Designing a minibinder for a Roadblock/LAMTOR2 domain protein

The target is a Roadblock/LAMTOR2 domain-containing protein from Candida/Metschnikowiaceae.

Target sequence: MLQPKHISKTLSQVLSLAGQGPISASLLSKKGLPLATVLVPNLDISSDNLKVFSLLAINAFHQQTKAKSADLDDWAVMDVDGNLRTMVKRFSTEGGPKNLMYVVIFYLSGYEDGKAKAQLDVLTETLENELQGYVAA

Starting binder sequence: QIRYIDARSLLGLNAPALLSEAPALKASVARVIEVDEDGRRYERAYLFDENGELIAAVLVDLDDDEDDEDGREIFETALDLFEELRERFRRRQQ

Predicted starting complex, target first:
Amino acid sequence: MLQPKHISKTLSQVLSLAGQGPISASLLSKKGLPLATVLVPNLDISSDNLKVFSLLAINAFHQQTKAKSADLDDWAVMDVDGNLRTMVKRFSTEGGPKNLMYVVIFYLSGYEDGKAKAQLDVLTETLENELQGYVAA
Amino acid sequence: QIRYIDARSLLGLNAPALLSEAPALKASVARVIEVDEDGRRYERAYLFDENGELIAAVLVDLDDDEDDEDGREIFETALDLFEELRERFRRRQQ
Repeated sequence: MLQPKHISKTLSQVLSLAGQGPISASLLSKKGLPLATVLVPNLDISSDNLKVFSLLAINAFHQQTKAKSADLDDWAVMDVDGNLRTMVKRFSTEGGPKNLMYVVIFYLSGYEDGKAKAQLDVLTETLENELQGYVAA
Repeated sequence: QIRYIDARSLLGLNAPALLSEAPALKASVARVIEVDEDGRRYERAYLFDENGELIAAVLVDLDDDEDDEDGREIFETALDLFEELRERFRRRQQ
């Protein structure tokens, strides 16, 4: 069962109010529909732009990983515009491809990618546990 | 080990900065089937701003060896968003 307030609280754990870390985090279904999105409170970020760039990230990631062997990593980093990076991670709630979901974070290019990856890994593991049994239509 | 993907080179993007106070998207949408030098077919959807500059593009590979239902669904989700943005702009202009 998806509980939007609880998921948003979990996503918020990676955000940095001091601007040293991810500025947004989103959970998306396997077809790229945003199920929950959180933003740092001090930035005026266009909701439309966030949706567009999240879908661009998911589309690029999916097309590149499916075009290669199945042993590719389940995550990637992409530059958005030289100042902003996005990191996407794919995971499954019940170990099957029909339960596929994505987490997307955005962060400033000055933030270390290794730290962002560590945060994304922890966030994804937490979400996997919270979403046990969820099946997206 | 970090894997880097350049979304702009794959999708042909000249994306505006996400953090800027960008104006509302004033979109036109184009949808085309394209063929690369090896004869492989792709369907692409493009989102353009009011000046005709490319904002975003998504694709799906039409000649994939395996049925890629997930890729098609992601593409259709993006196309639906592009069309919704175009329609919202049209309403604001009325």

Every structure and binding outcome described here comes from computation, not from experiment.

What does Gln1→Asn do at the tip of the binder's opening loop? Predicted affinity is about the same, so the starting design remains the parent. Gln1 grazes the target's Asp73 and Trp75, and the shorter amide grazes only Trp75. Binder Arg3 gains a salt bridge to Asp73, without evident benefit.

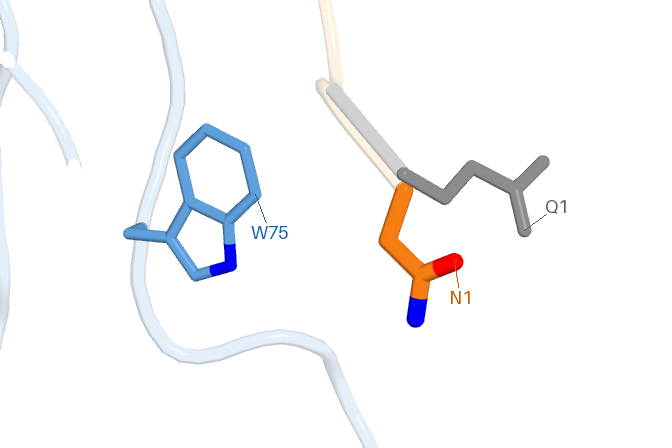
Gln1→Asn beside target Trp75, with the old side chain gray, the new one orange and target residues blue. These views use one predicted model apiece and draw its polar contacts as dashes; the discussion ignores those that don't recur across predictions.

How does the binder fare with Leu18→Met in its second helix and Phe82→Leu in its third? It comes out far behind in the prediction, with no reliable bound arrangement. Neither original residue touches the target consistently. They may support the binder's fold, but the two substitutions cannot be judged separately.

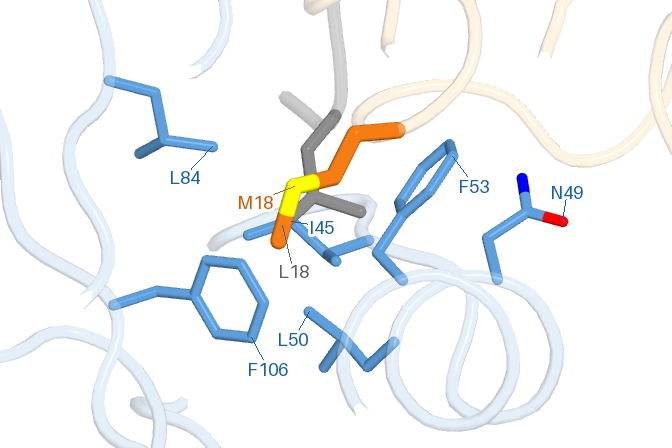
Leu18→Met with target Ile45, Asn49, Leu50, Phe53, Leu84 and Phe106.

What follows from Leu10→Phe in the binder's first helix? The prediction is essentially level, and the parent stays. Leucine rests against target Gln64, whereas the aromatic ring rests against Ala60, apparently trading one contact for another.

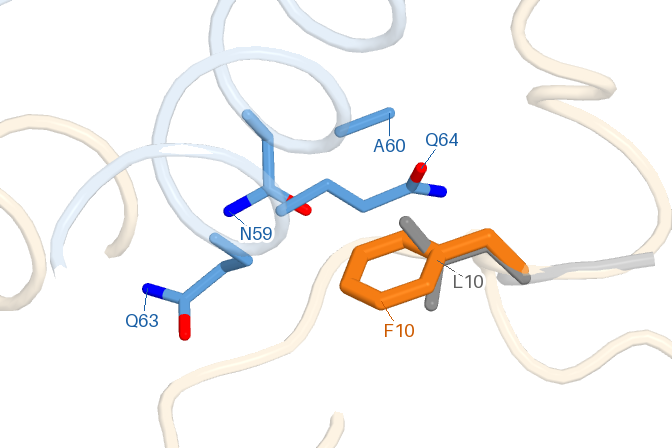
Leu10→Phe with target Asn59, Ala60, Gln63 and Gln64.

What about Ile55→Leu in the binder's third strand? Predicted affinity again hardly moves, and the substitution is not kept. These similarly sized hydrophobic residues both lack a lasting contact with the target.

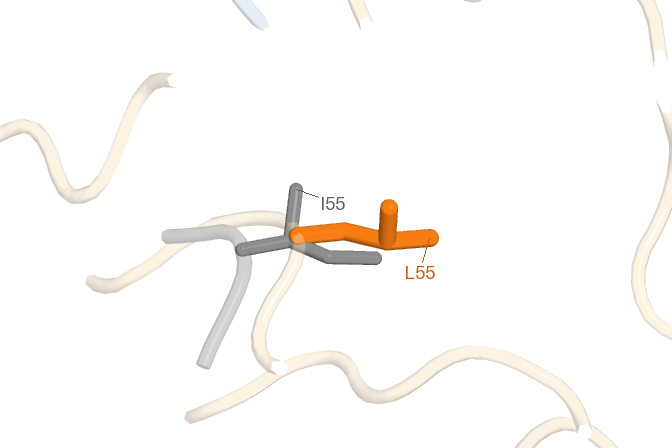
Ile55→Leu, with no target residue near enough to show.

What happens when Gln1→Asn and Leu10→Phe are combined? The variant comes out ahead in the prediction and becomes the parent. Asn1 only brushes target Asp73 and Trp75, and binder Ile2 loses contact with Val77, but Phe10 now lies across target Ala60, Gln63 and Gln64. The ring's broader coverage of this helix may help, although neither substitution gives a gain alone.

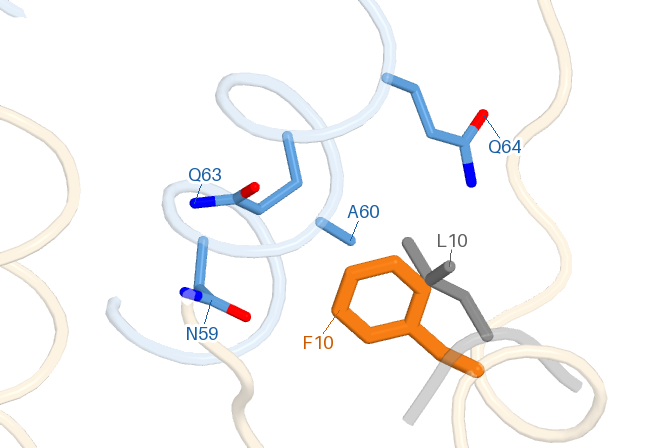
Leu10→Phe with target Asn59, Ala60, Gln63 and Gln64.

How does this parent respond to Ala22→Glu, in a loop, together with Ile55→Leu? The pair is predicted to destabilize the complex and is dropped. Neither position holds a steady target contact before or after. Elsewhere, binder Leu18 reaches target Phe53, but Phe10 loses Gln63 and binder Glu21 approaches the like-charged target Asp44. These indirect shifts could account for the decline.

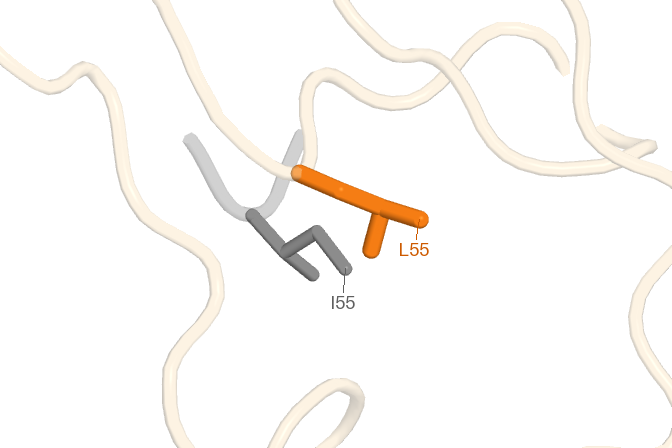
Ile55→Leu, with no target residue within drawing range.

What comes of Asp61→Gln in the third strand with Gly71→Gln in the third helix? Predicted affinity is much lower. Neutral Gln61 still touches target Lys66 but gives up aspartate's salt bridge to it. Gln71 leans on target His62 and hydrogen-bonds to Tyr102, replacing glycine's backbone hydrogen bond to His62. Either the lost charge or the added bulk could be responsible.

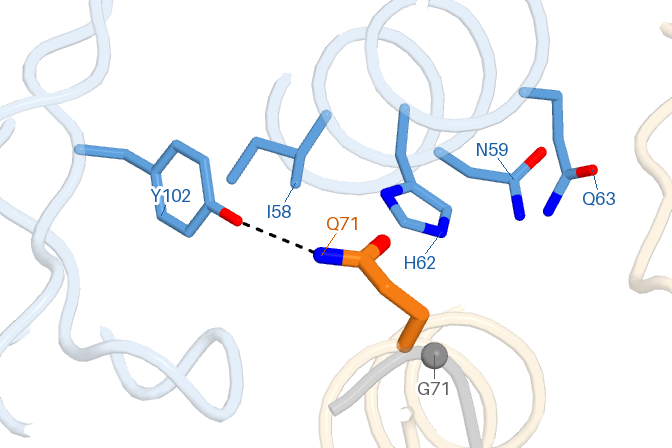
Gly71→Gln with target Ile58, Asn59, His62, Gln63 and Tyr102.

What does Ile55→Leu do alone, now that the parent carries Asn1 and Phe10? The variant is expected to be a weaker binder, though with some doubt, and is set aside. Position 55 still makes no steady target contact, and small gains elsewhere, such as binder Ile2 touching target Val77 and Asp113, do not explain the result.

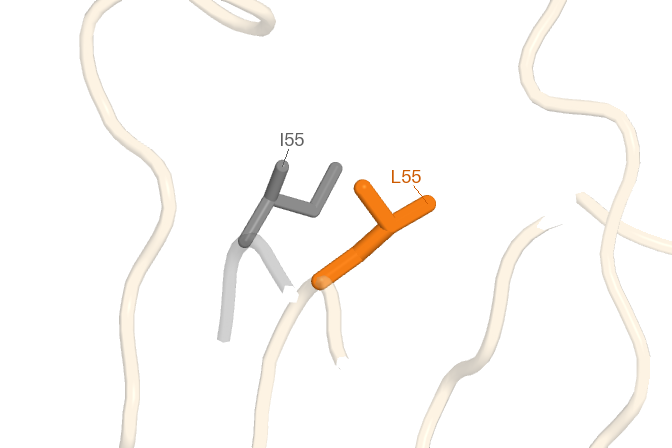
Ile55→Leu, with no target residue close enough to appear.

What is the effect of Arg88→Lys, late in the binder's third helix? It is predicted to stabilize the complex and is carried forward. Both positive side chains form a salt bridge with target Asp48. The differences lie far away, where binder Ile2 meets target Val77 and Asp113 and binder Arg3 pairs with Asp73, so the local chemistry offers no clear reason.

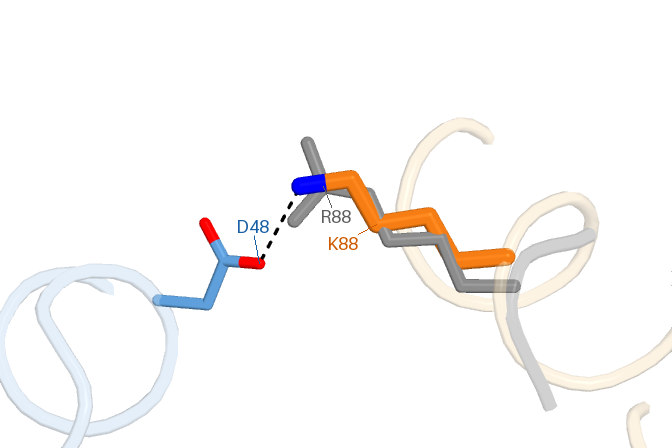
Arg88→Lys beside target Asp48.

How does Asp65→Glu fare in the loop after the third strand? Predicted affinity is higher, and this variant becomes the parent. Neither acid engages the target steadily. Binder Asp68 now packs against target Lys66, and binder Tyr4 against Met78, so the longer side chain may act indirectly, perhaps by adjusting the loop.

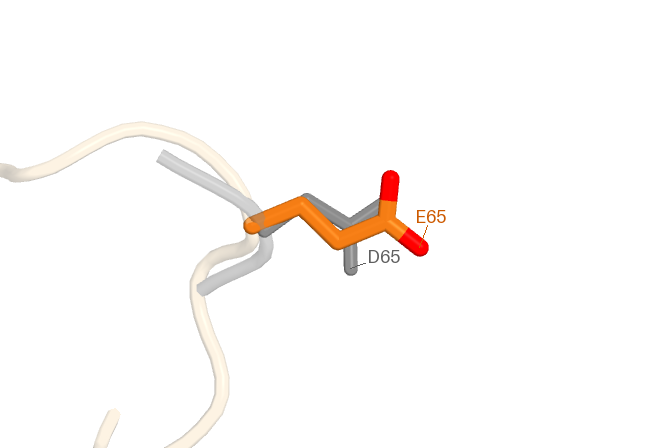
Asp65→Glu, with no target residue near enough to show.

What does Ile74→Thr do in the third helix? The variant falls far behind in the prediction. Isoleucine nestles among target Lys31, Ile58, Asn59 and His62, while threonine reaches only Lys31. A smaller, more polar side chain probably leaves this site poorly filled.

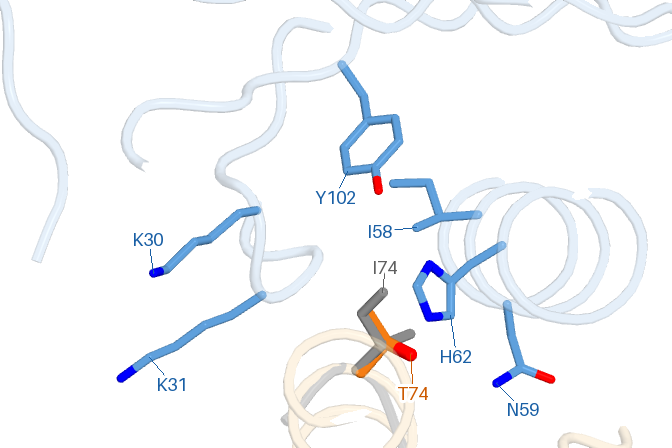
Ile74→Thr with target Lys30, Lys31, Ile58, Asn59, His62 and Tyr102.

How does the complex respond to Arg8→Glu in the binder's first helix? This variant is expected to be a much weaker binder. In the parent, Arg8 lies against target Asp79 and Val80 and hydrogen-bonds to the Val80 backbone. Glutamate only skims Val80. It cannot donate that hydrogen bond, and its negative charge likely suits this acidic loop poorly.

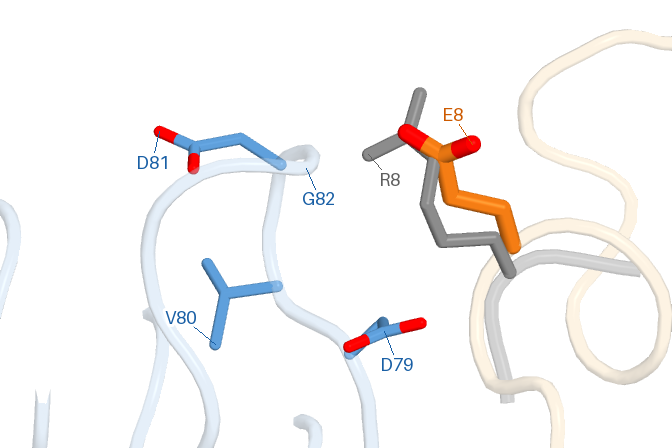
Arg8→Glu with target Asp79, Val80, Asp81 and Gly82.

What about Tyr4→Arg in the opening loop with Thr77→Asn in the third helix? Together they are predicted to destabilize the complex greatly. Tyr4 covers target Val77, Met78, Asp79 and Arg85 and hydrogen-bonds to Asp79. Arginine abandons these contacts for a salt bridge to target Asp113, while sitting near the positive Arg85. Asn77 keeps threonine's hydrogen bond to the target's Lys31 backbone and its Leu33 contact, but loses Leu55. Both shed packing, so either could contribute.

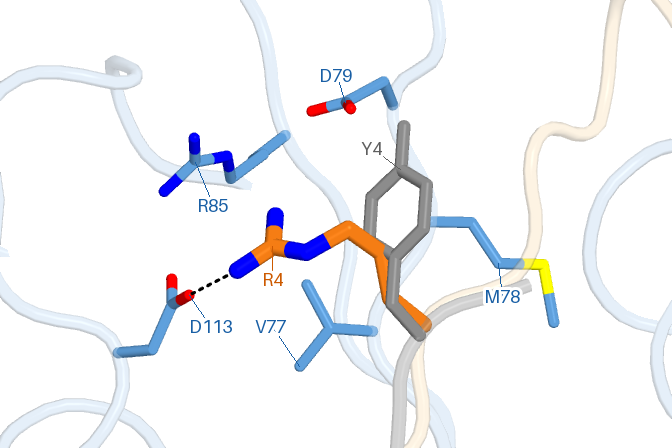
Tyr4→Arg with target Val77, Met78, Asp79, Arg85 and Asp113.

What happens with Ala56→Tyr in the binder's third strand? Predicted affinity is lower. Alanine touches target Leu56, and tyrosine extends this to Val52 and Phe53. However, binder Tyr4 and Ala7 lose target Met78, and Arg8 loses Asp79. The large ring may shift the binder, so that local gains cost contacts elsewhere.

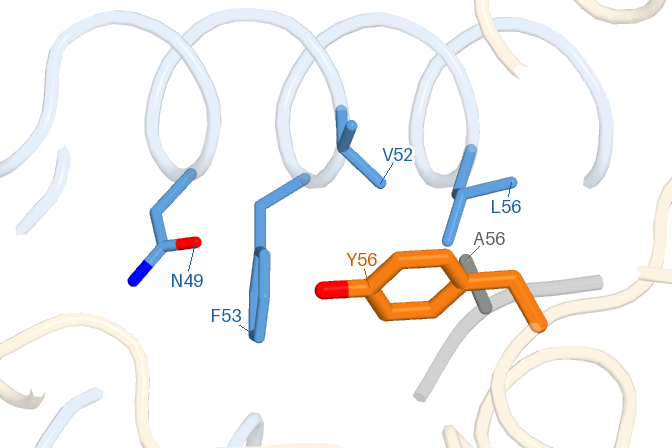
Ala56→Tyr with target Asn49, Val52, Phe53 and Leu56.

How do Arg3→Asp in the opening loop and Ala56→Thr fare together? They come out far behind in the prediction. Asp3 keeps the backbone hydrogen bond to target Val77 and gains a salt bridge to Lys68, but loses Ala76 and sits near the negative Asp73. Thr56 touches target Val52 instead of Leu56. Charge repulsion and altered packing are both plausible causes.

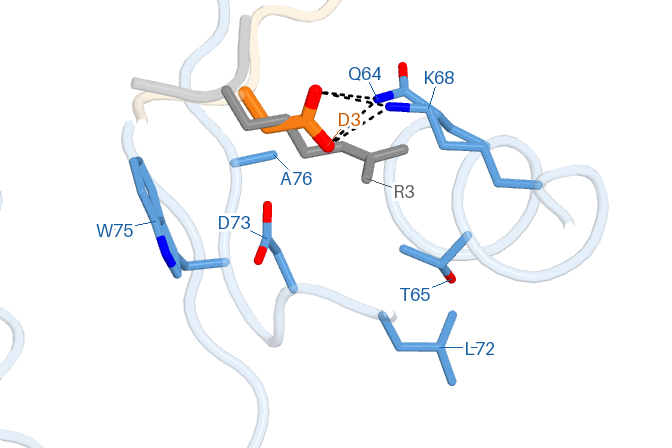
Arg3→Asp with target Gln64, Thr65, Lys68, Leu72, Asp73, Trp75 and Ala76.

What does Ala56→Ser do by itself? It is expected to make a far weaker binder. Serine leaves target Leu56 to touch Val52 and hydrogen-bond to its backbone, while binder Arg8 loses its packing on target Asp79 and Val80. Taken with tyrosine and threonine, this suggests that the site prefers a side chain both small and nonpolar.

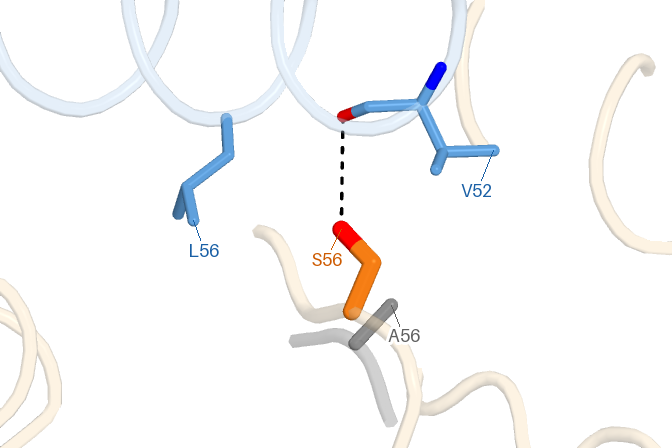
Ala56→Ser with target Val52 and Leu56.

What follows from Leu59→Pro in the same strand? Predicted affinity is far lower. The backbone hydrogen bond to target Asn59 survives, but leucine's contact with Gln63 disappears, and binder Arg3, Tyr4 and Arg8 also lose contacts. Proline has a restricted backbone and no amide hydrogen, so it may distort the strand.

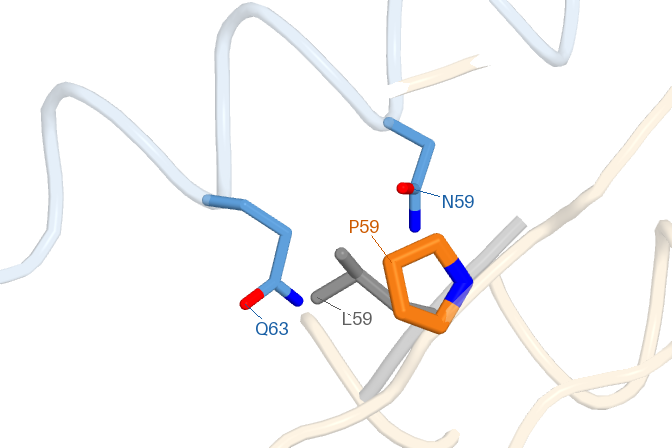
Leu59→Pro with target Asn59 and Gln63.

And how does Arg8→Lys fare in the first helix? It is predicted to destabilize the complex severely. Lysine keeps the charge but holds none of arginine's contacts with target Asp79 and Val80. Since glutamate also fares badly, the site probably depends on arginine's reach and its flat, hydrogen-bonding guanidinium group.

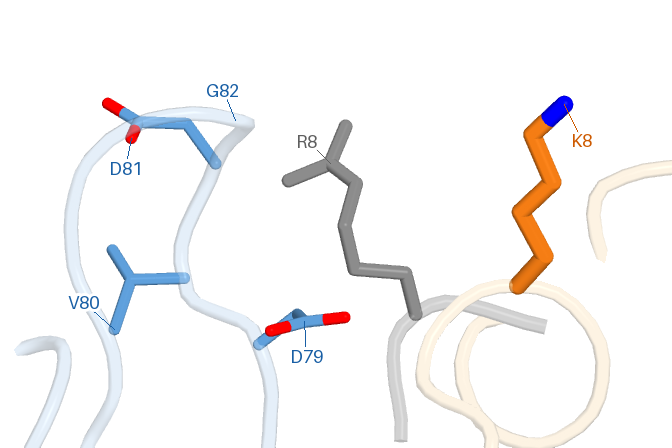
Arg8→Lys with target Asp79, Val80, Asp81 and Gly82.

The best design overall carries Gln1→Asn, Leu10→Phe, Asp65→Glu and Arg88→Lys. It comes out far ahead of the starting design in the prediction, with a confidently modelled interface.

Final binder sequence: NIRYIDARSFLGLNAPALLSEAPALKASVARVIEVDEDGRRYERAYLFDENGELIAAVLVDLDDEEDDEDGREIFETALDLFEELREKFRRRQQ

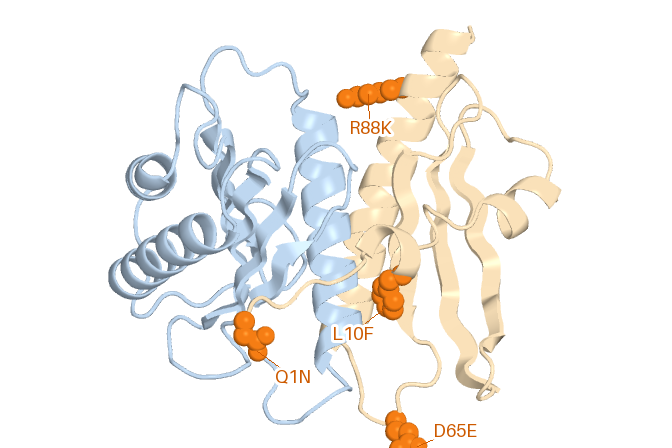
The final complex, with the target pale blue, the binder pale orange and side chains that differ from the start as orange spheres.

What, then, does this target want? The predictions favor a binder that engages both its strand around Val77 and its helix running through Asp48 to Lys66. At the strand, binder Arg3 and Ile5 make backbone hydrogen bonds to target Val77, aromatic Tyr4 covers the surface beside Met78, and Arg8 holds the adjoining loop.

Along the target helix, the predictions favor well-fitted nonpolar side chains on the binder: a small alanine at 56, leucine at 59, isoleucine at 74 and, alongside Asn1, phenylalanine at 10. Binder Leu11, Ala78 and Leu81 add packing but are never varied. Complementary charges flank this surface, with binder Asp64 and Asp68 meeting target Lys66 and binder Lys88 meeting target Asp48. Glutamate is preferred at binder position 65, despite having no steady target contact.

The predictions argue against replacing binder Arg8, even with lysine, against bulk or polarity at 56, against proline at 59 and against a smaller, polar residue at 74. Like charges near the target's Asp44, Asp73 or Arg85 also deserve caution, though they arise only in paired substitutions. A new contact appears worthwhile only when the rest of the interface stays seated.